# Substitutions in a minibinder against a Crossiella N-acetyltransferase

The target is a RimJ/RimL family protein N-acetyltransferase from Crossiella.

Target sequence, possibly a single domain: MVATLLRTRRLVLRPLELADVPRLAEVFADPETSRWLGRDLSRPEVVREWAEERTSASYPEGMGYLTFLLDGVVIGYGHLRPSHELPAPAVEIGWSIGRAHWGLGLAGEAARALLEHGFEGLGLPAVWALVRPENEPSLRLAGRLGFVEVASGVHYGAEHRVFVRLGETTPRVGALPRR

Starting binder sequence: MDKEFFERLDKLIDQLEKTSGPDVEPYIEEFKIILQLMSKDDPEAKEIFEEFKELLKEMAEENE

The two are predicted to dock like this:
């Protein structure tokens, strides 16, 4: 089985590895970069714990956490994995890129690759995003990616706006058993 | 409320009525989540959810 590897115009997205921890710790040492994350990744020991949990976890095939690389340099991470807050089978997308790389369209580029993978590669009927209300860049990006807000509420210990994006296709008649 | 999204969701539910089998179940579960969340504060979503629940009931009866 080949590990999930996604390529975009500028990025490589590949499975998170423990070897990424030193570079991710540098990326998230900036409090603005780590501000909205559910774990305090500005602390290096937390980054290692966080990575150990996610690299040892069992995710459905093609899902999990991916490290984002720009010209071989770790700039952040993202995920496409079963939601911890919404009922199965909801799949949650997330992204976080270091502040040094903001304003370059890189988060959008990574998120589009994750969505394409989810819809085209995995056949997901929907993908979900939970975004802190104060995280305006991510709210704007969710809108540009075609997400629609459907609710809000306390998730991961804080208020979140709940977004969904439906796949472009429904089950096709020829793709399902005929009656 | 995003009217375009509701129109798309309603169209998808109609297509679901014409389809059956194991591949449709993930779509059913996703639509349940969407409609449950939206129904809290949106009367149009609540109406669609009631129609969807009735569809699911009919599908379950056909499989008895």
């Amino acid at each position: 089985m080949v590990a999930t590897l996604l390529r975009t115009r500028r990025l490589v997205l590949r499975p998170l590895e423990l070897a990424d921890v030193p570079r991710l710790a540098e990326v998230f040492a900036d409090p603005e970069t780590s501000r909205w994350l559910g774990r305090d990744l500005s602390r290096p020991e937390v980054v290692r714990e966080w990575a150990e949990e996610r690299t040892s976890a069992s995710y459905p095939e093609g899902m999990g956490y991916l490290t984002f690389l720009l010209d071989g340099v770790v700039i952040g991470y993202g995920h496409l994995r079963p939601s911890h807050e919404l009922p199965a089978p909801a799949v949650e997308i997330g992204w976080s890129i270091g502040r040094a790389h903001w304003g370059l369209g890189l988060a959008g580029e990574a998120a589009r690759a994750l969505l394409e993978h989810g819809f085209e590669g995995l056949g997901l009927p929907a993908v979900w995003a939970l975004v802190r209300p104060e995280n305006e860049p991510s709210l704007r990006l969710a809108g540009r990616l075609g997400f629609v807000e459907v609710a809000s509420g306390v998730h991961y210990g804080a208020e979140h706006r709940v977004f969904v994006r439906l796949g472009e296709t429904t089950p096709r008649v020829g793709a399902l058993p005929r009656r | 409320m995003d009217k375009e999204f509701f129109e798309r969701l309603d169209k998808l539910i109609d297509q679901l009525e014409k389809t059956s089998g194991p591949d449709v179940e993930p779509y059913i579960e996703e639509f349940k989540i969407i409609l449950q969340l939206m129904s809290k504060d949106d009367p149009e979503a609540k109406e669609i959810f009631e129609e969807f629940k009735e569809l699911l009931k009919e599908m379950a009866e056909e499989n008895e």

All structures and binding changes here are computed predictions, unconfirmed by measurement.

## Step 1

Q: Does predicted binding rise after E30M and E62W?

A: No, it falls sharply. Binder Glu30, on helix 2, rests against target Pro89, Pro125 and Ala126 and hydrogen-bonds to target Trp128, while binder Glu62, on helix 3, makes no lasting contact. The variant cannot be placed reliably, possibly because methionine is a poor hydrogen-bond partner. The starting design remains the incumbent, the best so far.

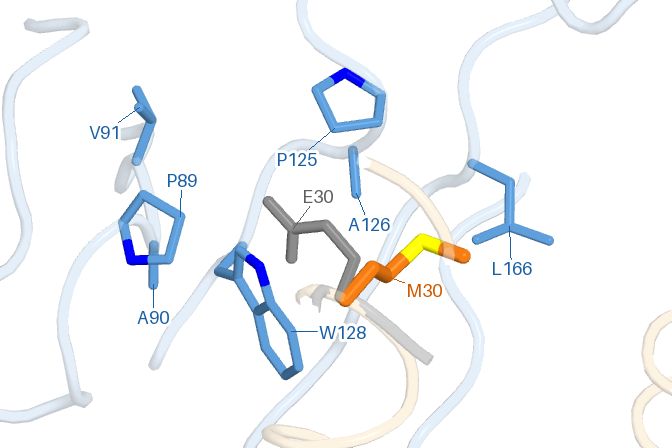
E30M near target Pro89, Pro125, Ala126 and Trp128, with the old side chain gray, the new one orange and target residues blue. Here and below, any dashes link polar atoms that lie close in one sampled model; the text counts only contacts that most of the models share.

## Step 2

Q: Are L16I and Y27W bad news for binding?

A: No, good news: predicted binding rises. On binder helix 2, Trp27 keeps the tyrosine's contacts with target Pro125, Thr170 and Pro171 and adds Gly167 and Thr169. Binder position 16, on helix 1, has no stable contact before or after. The larger ring plausibly covers these target loops better, although neither substitution is tested alone. Both carry forward.

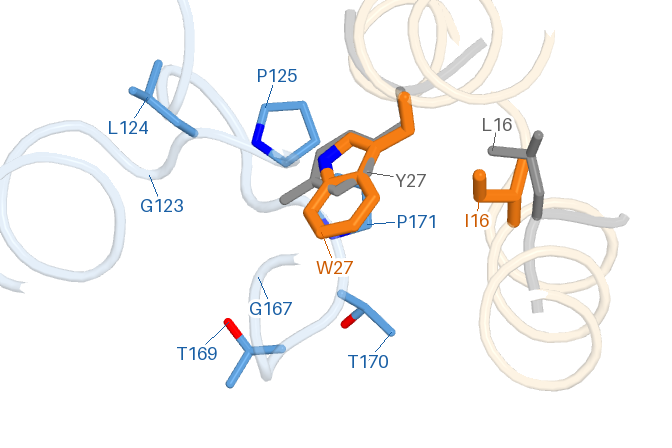
Y27W and L16I, with target Pro125, Gly167, Thr169, Thr170 and Pro171.

## Step 3

Q: What are K11E and E30A likely to do to binding?

A: Likely diminish it greatly. The binder is modelled in a different pose, where its Ala30 holds none of the glutamate's contacts. Alanine is short and has no polar group to offer target Trp128, which may explain the loss. Binder position 11 stays off the interface, though its charge reversal could also matter. The incumbent stands.

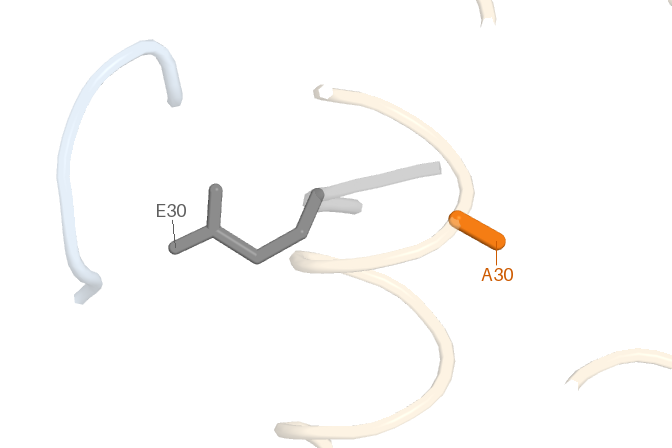
E30A, with the earlier binder laid onto the new pose and no target residue near enough to draw.

## Step 4

Q: With D23V, W27V and E30M, would you expect a stronger or weaker binder?

A: Much weaker, by prediction, and no dependable pose emerges. All three sites lie on binder helix 2, where Asp23 only grazes target Pro171, Arg172 and Val173. Valine probably covers less of the target's loops than binder Trp27, and methionine again removes the polar partner of target Trp128. None is kept.

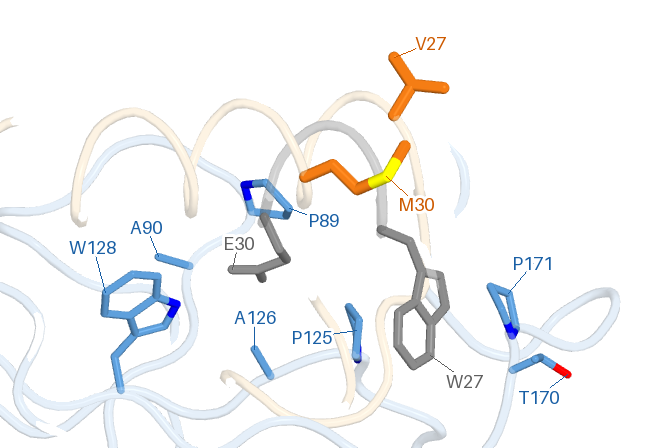
E30M and W27V laid onto the incumbent's pose, beside target Pro89, Pro125, Trp128 and Pro171.

## Step 5

Q: Does the variant with R8K, Q15D and L37E represent an improvement in binding?

A: No, a large predicted regression. On helix 1, binder Arg8 hydrogen-bonds to the backbone of target Gly167 and forms a salt bridge with Glu168, while binder Gln15 brushes target Thr170. Binder Leu37, on helix 2, lies against target Trp128 and Ala151. A charge on that nonpolar patch may be costly, but the variant offers no trustworthy pose to check. The incumbent stays.

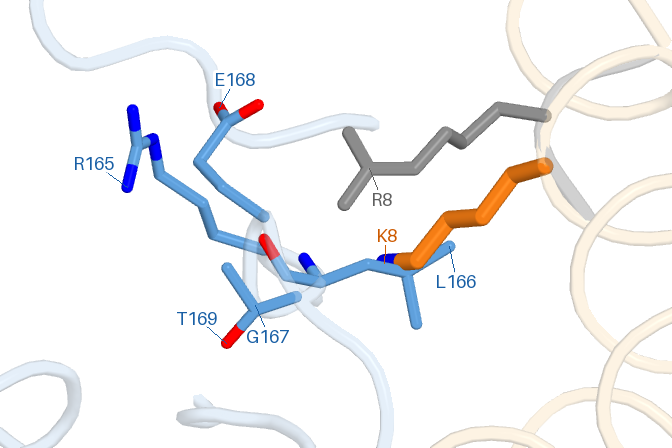
R8K laid onto the incumbent's pose, near target Leu166, Gly167 and Glu168.

## Step 6

Q: Determine whether predicted binding rises after L12Y, E30Y and M38Y.

A: No, it drops steeply. Binder Leu12, on helix 1, touches target Leu166, and binder Met38, on helix 2, touches target Val150. Tyrosines may crowd these aliphatic contacts and disrupt the hydrogen bond from binder position 30. The variant's placement is uncertain, and it is set aside.

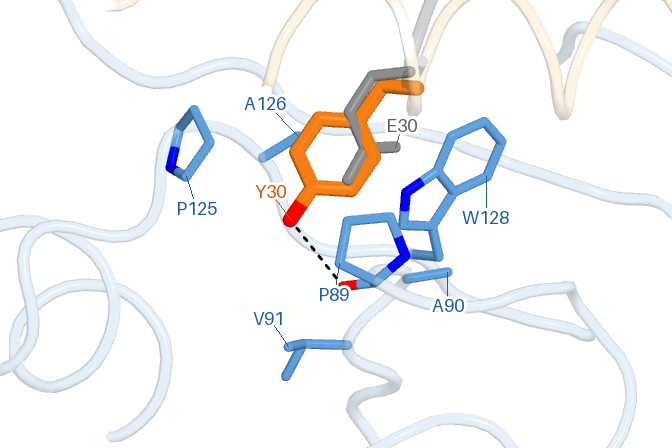
E30Y beside target Pro89, Pro125, Ala126 and Trp128.

## Step 7

Q: Do R8L and I34F spell trouble for binding?

A: Yes, predicted binding suffers badly. Binder Leu8 trades arginine's polar links for target Val148, Val164 and Leu166, which binder Phe5 loses as the pose shifts. On binder helix 2, Phe34 retains isoleucine's contacts with target Trp128 and Val164 and adds Val150. The new hydrophobic groups may pull the binder out of register, so added contacts need not help. Neither is kept.

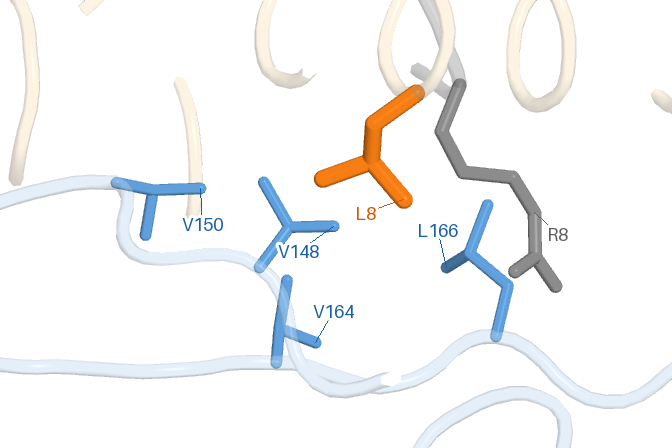
R8L, with the earlier binder laid onto the new pose, near target Val148, Val150, Val164 and Leu166.

## Step 8

Q: What is the likely effect of P26F and L37W on binding?

A: A large predicted loss. Binder Pro26, on helix 2, skims target Pro89 and Pro125, and binder Leu37 meets target Trp128 and Ala151. The aromatic replacements may be too bulky, though without a credible pose this remains a guess. The incumbent holds.

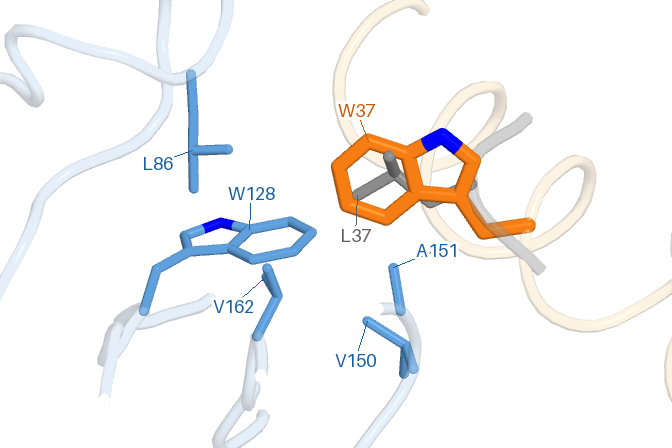
L37W among target Leu86, Trp128, Val150, Ala151 and Val162.

## Step 9

Q: If L9F and D23N were made, would you call the result a stronger or weaker binder?

A: Far weaker, as modelled. Binder Leu9, on helix 1, lightly touches target Leu166, as binder Asp23 does the target loop around Arg172. Neither replacement keeps a steady contact. The pose shifts, and binder Phe5 loses target Val148, Val150 and Val164. Such faint original contacts do not explain the movement. Both substitutions are dropped.

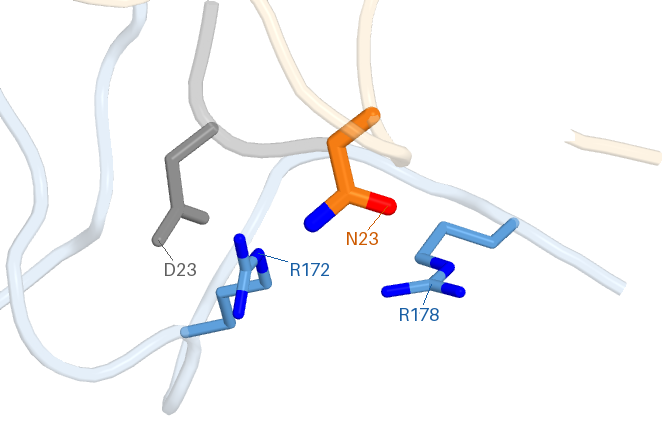
D23N, with the earlier binder laid onto the new pose, near target Arg172 and Arg178.

## Step 10

Q: Is the variant with D23M, W27L and L37M an improvement in binding?

A: No, it is a severe predicted regression with no reliable pose. Leucine lacks the broad ring that binder Trp27 lays against target Pro125 and Pro171, a plausible cause. The methionines, at the binder's edge position 23 and opposite target Trp128, may also contribute. The incumbent is unchanged.

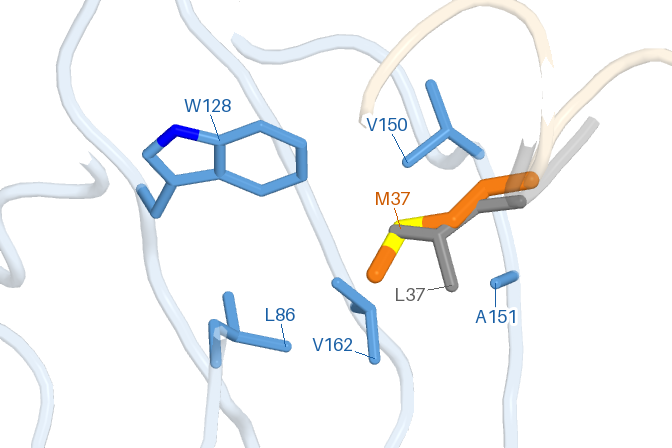
L37M near target Leu86, Trp128 and Ala151.

## Step 11

Q: Does computed binding rise after L12F and E30V?

A: No, it falls a long way. Valine at binder position 30 has no side-chain group to hydrogen-bond with target Trp128, and its branching suits helices poorly. Binder Phe12 also adds bulk where leucine meets target Leu166. Either could explain why no convincing complex forms, and neither carries forward.

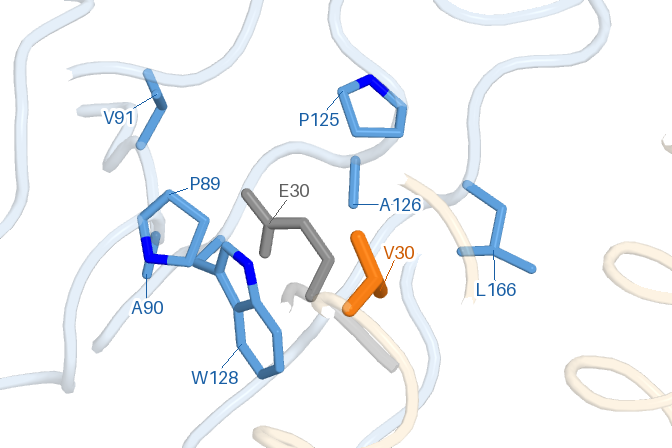
E30V beside target Pro89, Pro125, Trp128 and Leu166.

## Step 12

Q: Are F5L and R8A bad news for binding?

A: No, the news is neutral: predicted binding is about the same. On binder helix 1, Leu5 keeps target Val148 and Val150 but loses Val164 and Leu166. Binder Ala8 gives up the hydrogen bond and salt bridge, suggesting that they are dispensable here. Contacts elsewhere come and go, and gains such as binder Ile33 against target Ala90 may compensate. The incumbent is retained.

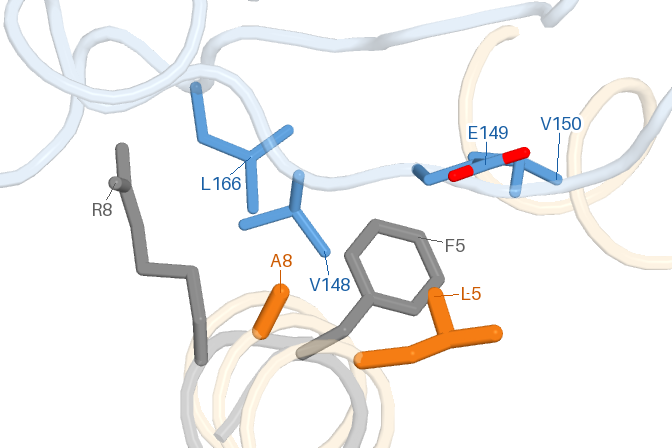
F5L and R8A, with the earlier binder laid onto the new pose, near target Val148, Val150 and Leu166.

## Step 13

Q: What are L9H, D23F and E30D likely to do to binding?

A: Likely diminish it severely, with no clear pose predicted. Aspartate keeps the charge of binder Glu30 but is one carbon shorter, so it may not reach target Trp128. Binder positions 9 and 23 have only glancing contacts, yet changing them in step 9 is also costly, so the blame is unclear. All three are discarded.

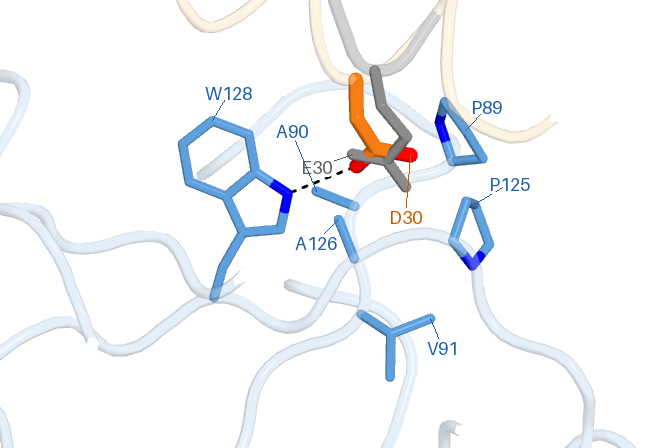
E30D near target Pro89, Pro125, Ala126 and Trp128.

## Step 14

Q: Would F5L, E17K and E30Q make a stronger or weaker binder?

A: Stronger, by prediction. Binder Gln30 keeps target Pro125, Ala126 and the Trp128 hydrogen bond, though not Pro89. Binder Leu5 holds target Val148 and Leu166 but not Val150 or Val164, and binder position 17, on helix 1, remains out of contact. Elsewhere, binder Asp2, Pro26 and Phe31 gain contacts, while Arg8 loses its salt bridge.

Glutamine offers glutamate's reach without its charge, which may suit this largely nonpolar site, but its contribution is not isolated. All three substitutions carry forward.

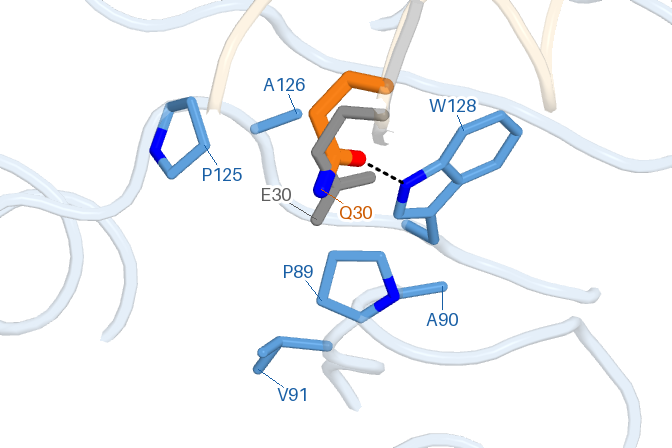
E30Q beside target Pro89, Pro125, Ala126 and Trp128.

## Step 15

Q: Does the variant with T19N and Q30A represent an improvement in binding?

A: No, a large computed regression. Binder Ala30 loses target Pro125, Ala126 and Trp128, and the pose changes, as in step 3. Binder position 19, in a loop, has no steady contact either way, so the loss of glutamine is the likelier cause. The incumbent stays.

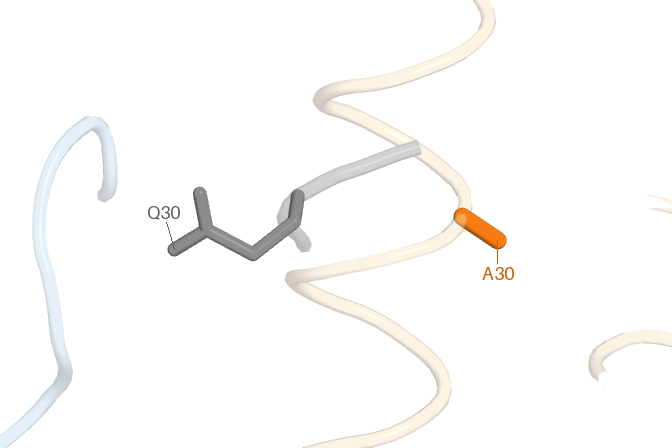
Q30A, with the earlier binder laid onto the new pose and no target residue close enough to show.

## The resulting design

The best design overall carries F5L, L16I, E17K, Y27W and E30Q. It is predicted to bind far better than the start, through a confidently modelled interface.

Final sequence: MDKELFERLDKLIDQIKKTSGPDVEPWIEQFKIILQLMSKDDPEAKEIFEEFKELLKEMAEENE

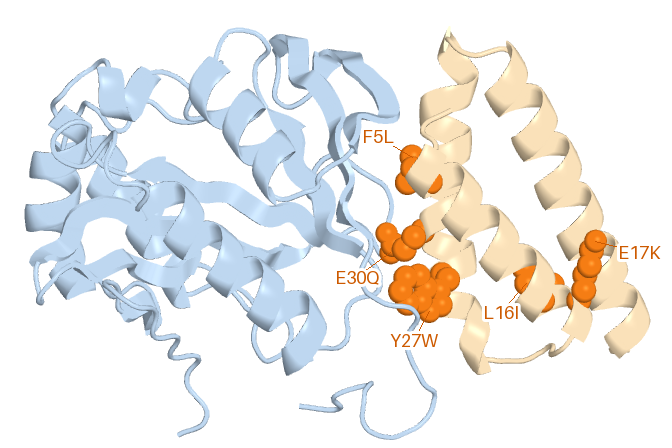
The final complex, with the target pale blue, the binder pale orange and side chains that differ from the start as orange spheres.

## What the target wants

The predictions favor a long polar side chain at binder position 30, glutamine or glutamate, that hydrogen-bonds to target Trp128. They also favor a broad aromatic at binder position 27, with tryptophan spanning target Pro125, Gly167 and Thr169. Around these, binder Ile33, Ile34 and Leu37 give target Trp128 aliphatic cover, while binder Leu5, Phe31 and Met38 meet the hydrophobic strand surface of target Val148, Val150 and Leu166. The salt bridge from binder Arg8 appears optional.

The predictions disfavor variants with short, nonpolar or aromatic residues at binder position 30, smaller aliphatics at 27, a negative charge at 37, or aromatics at 12, 34, 37 or 38. Each of these appears alongside other substitutions, so the individual lessons are inferences, best supported at position 30.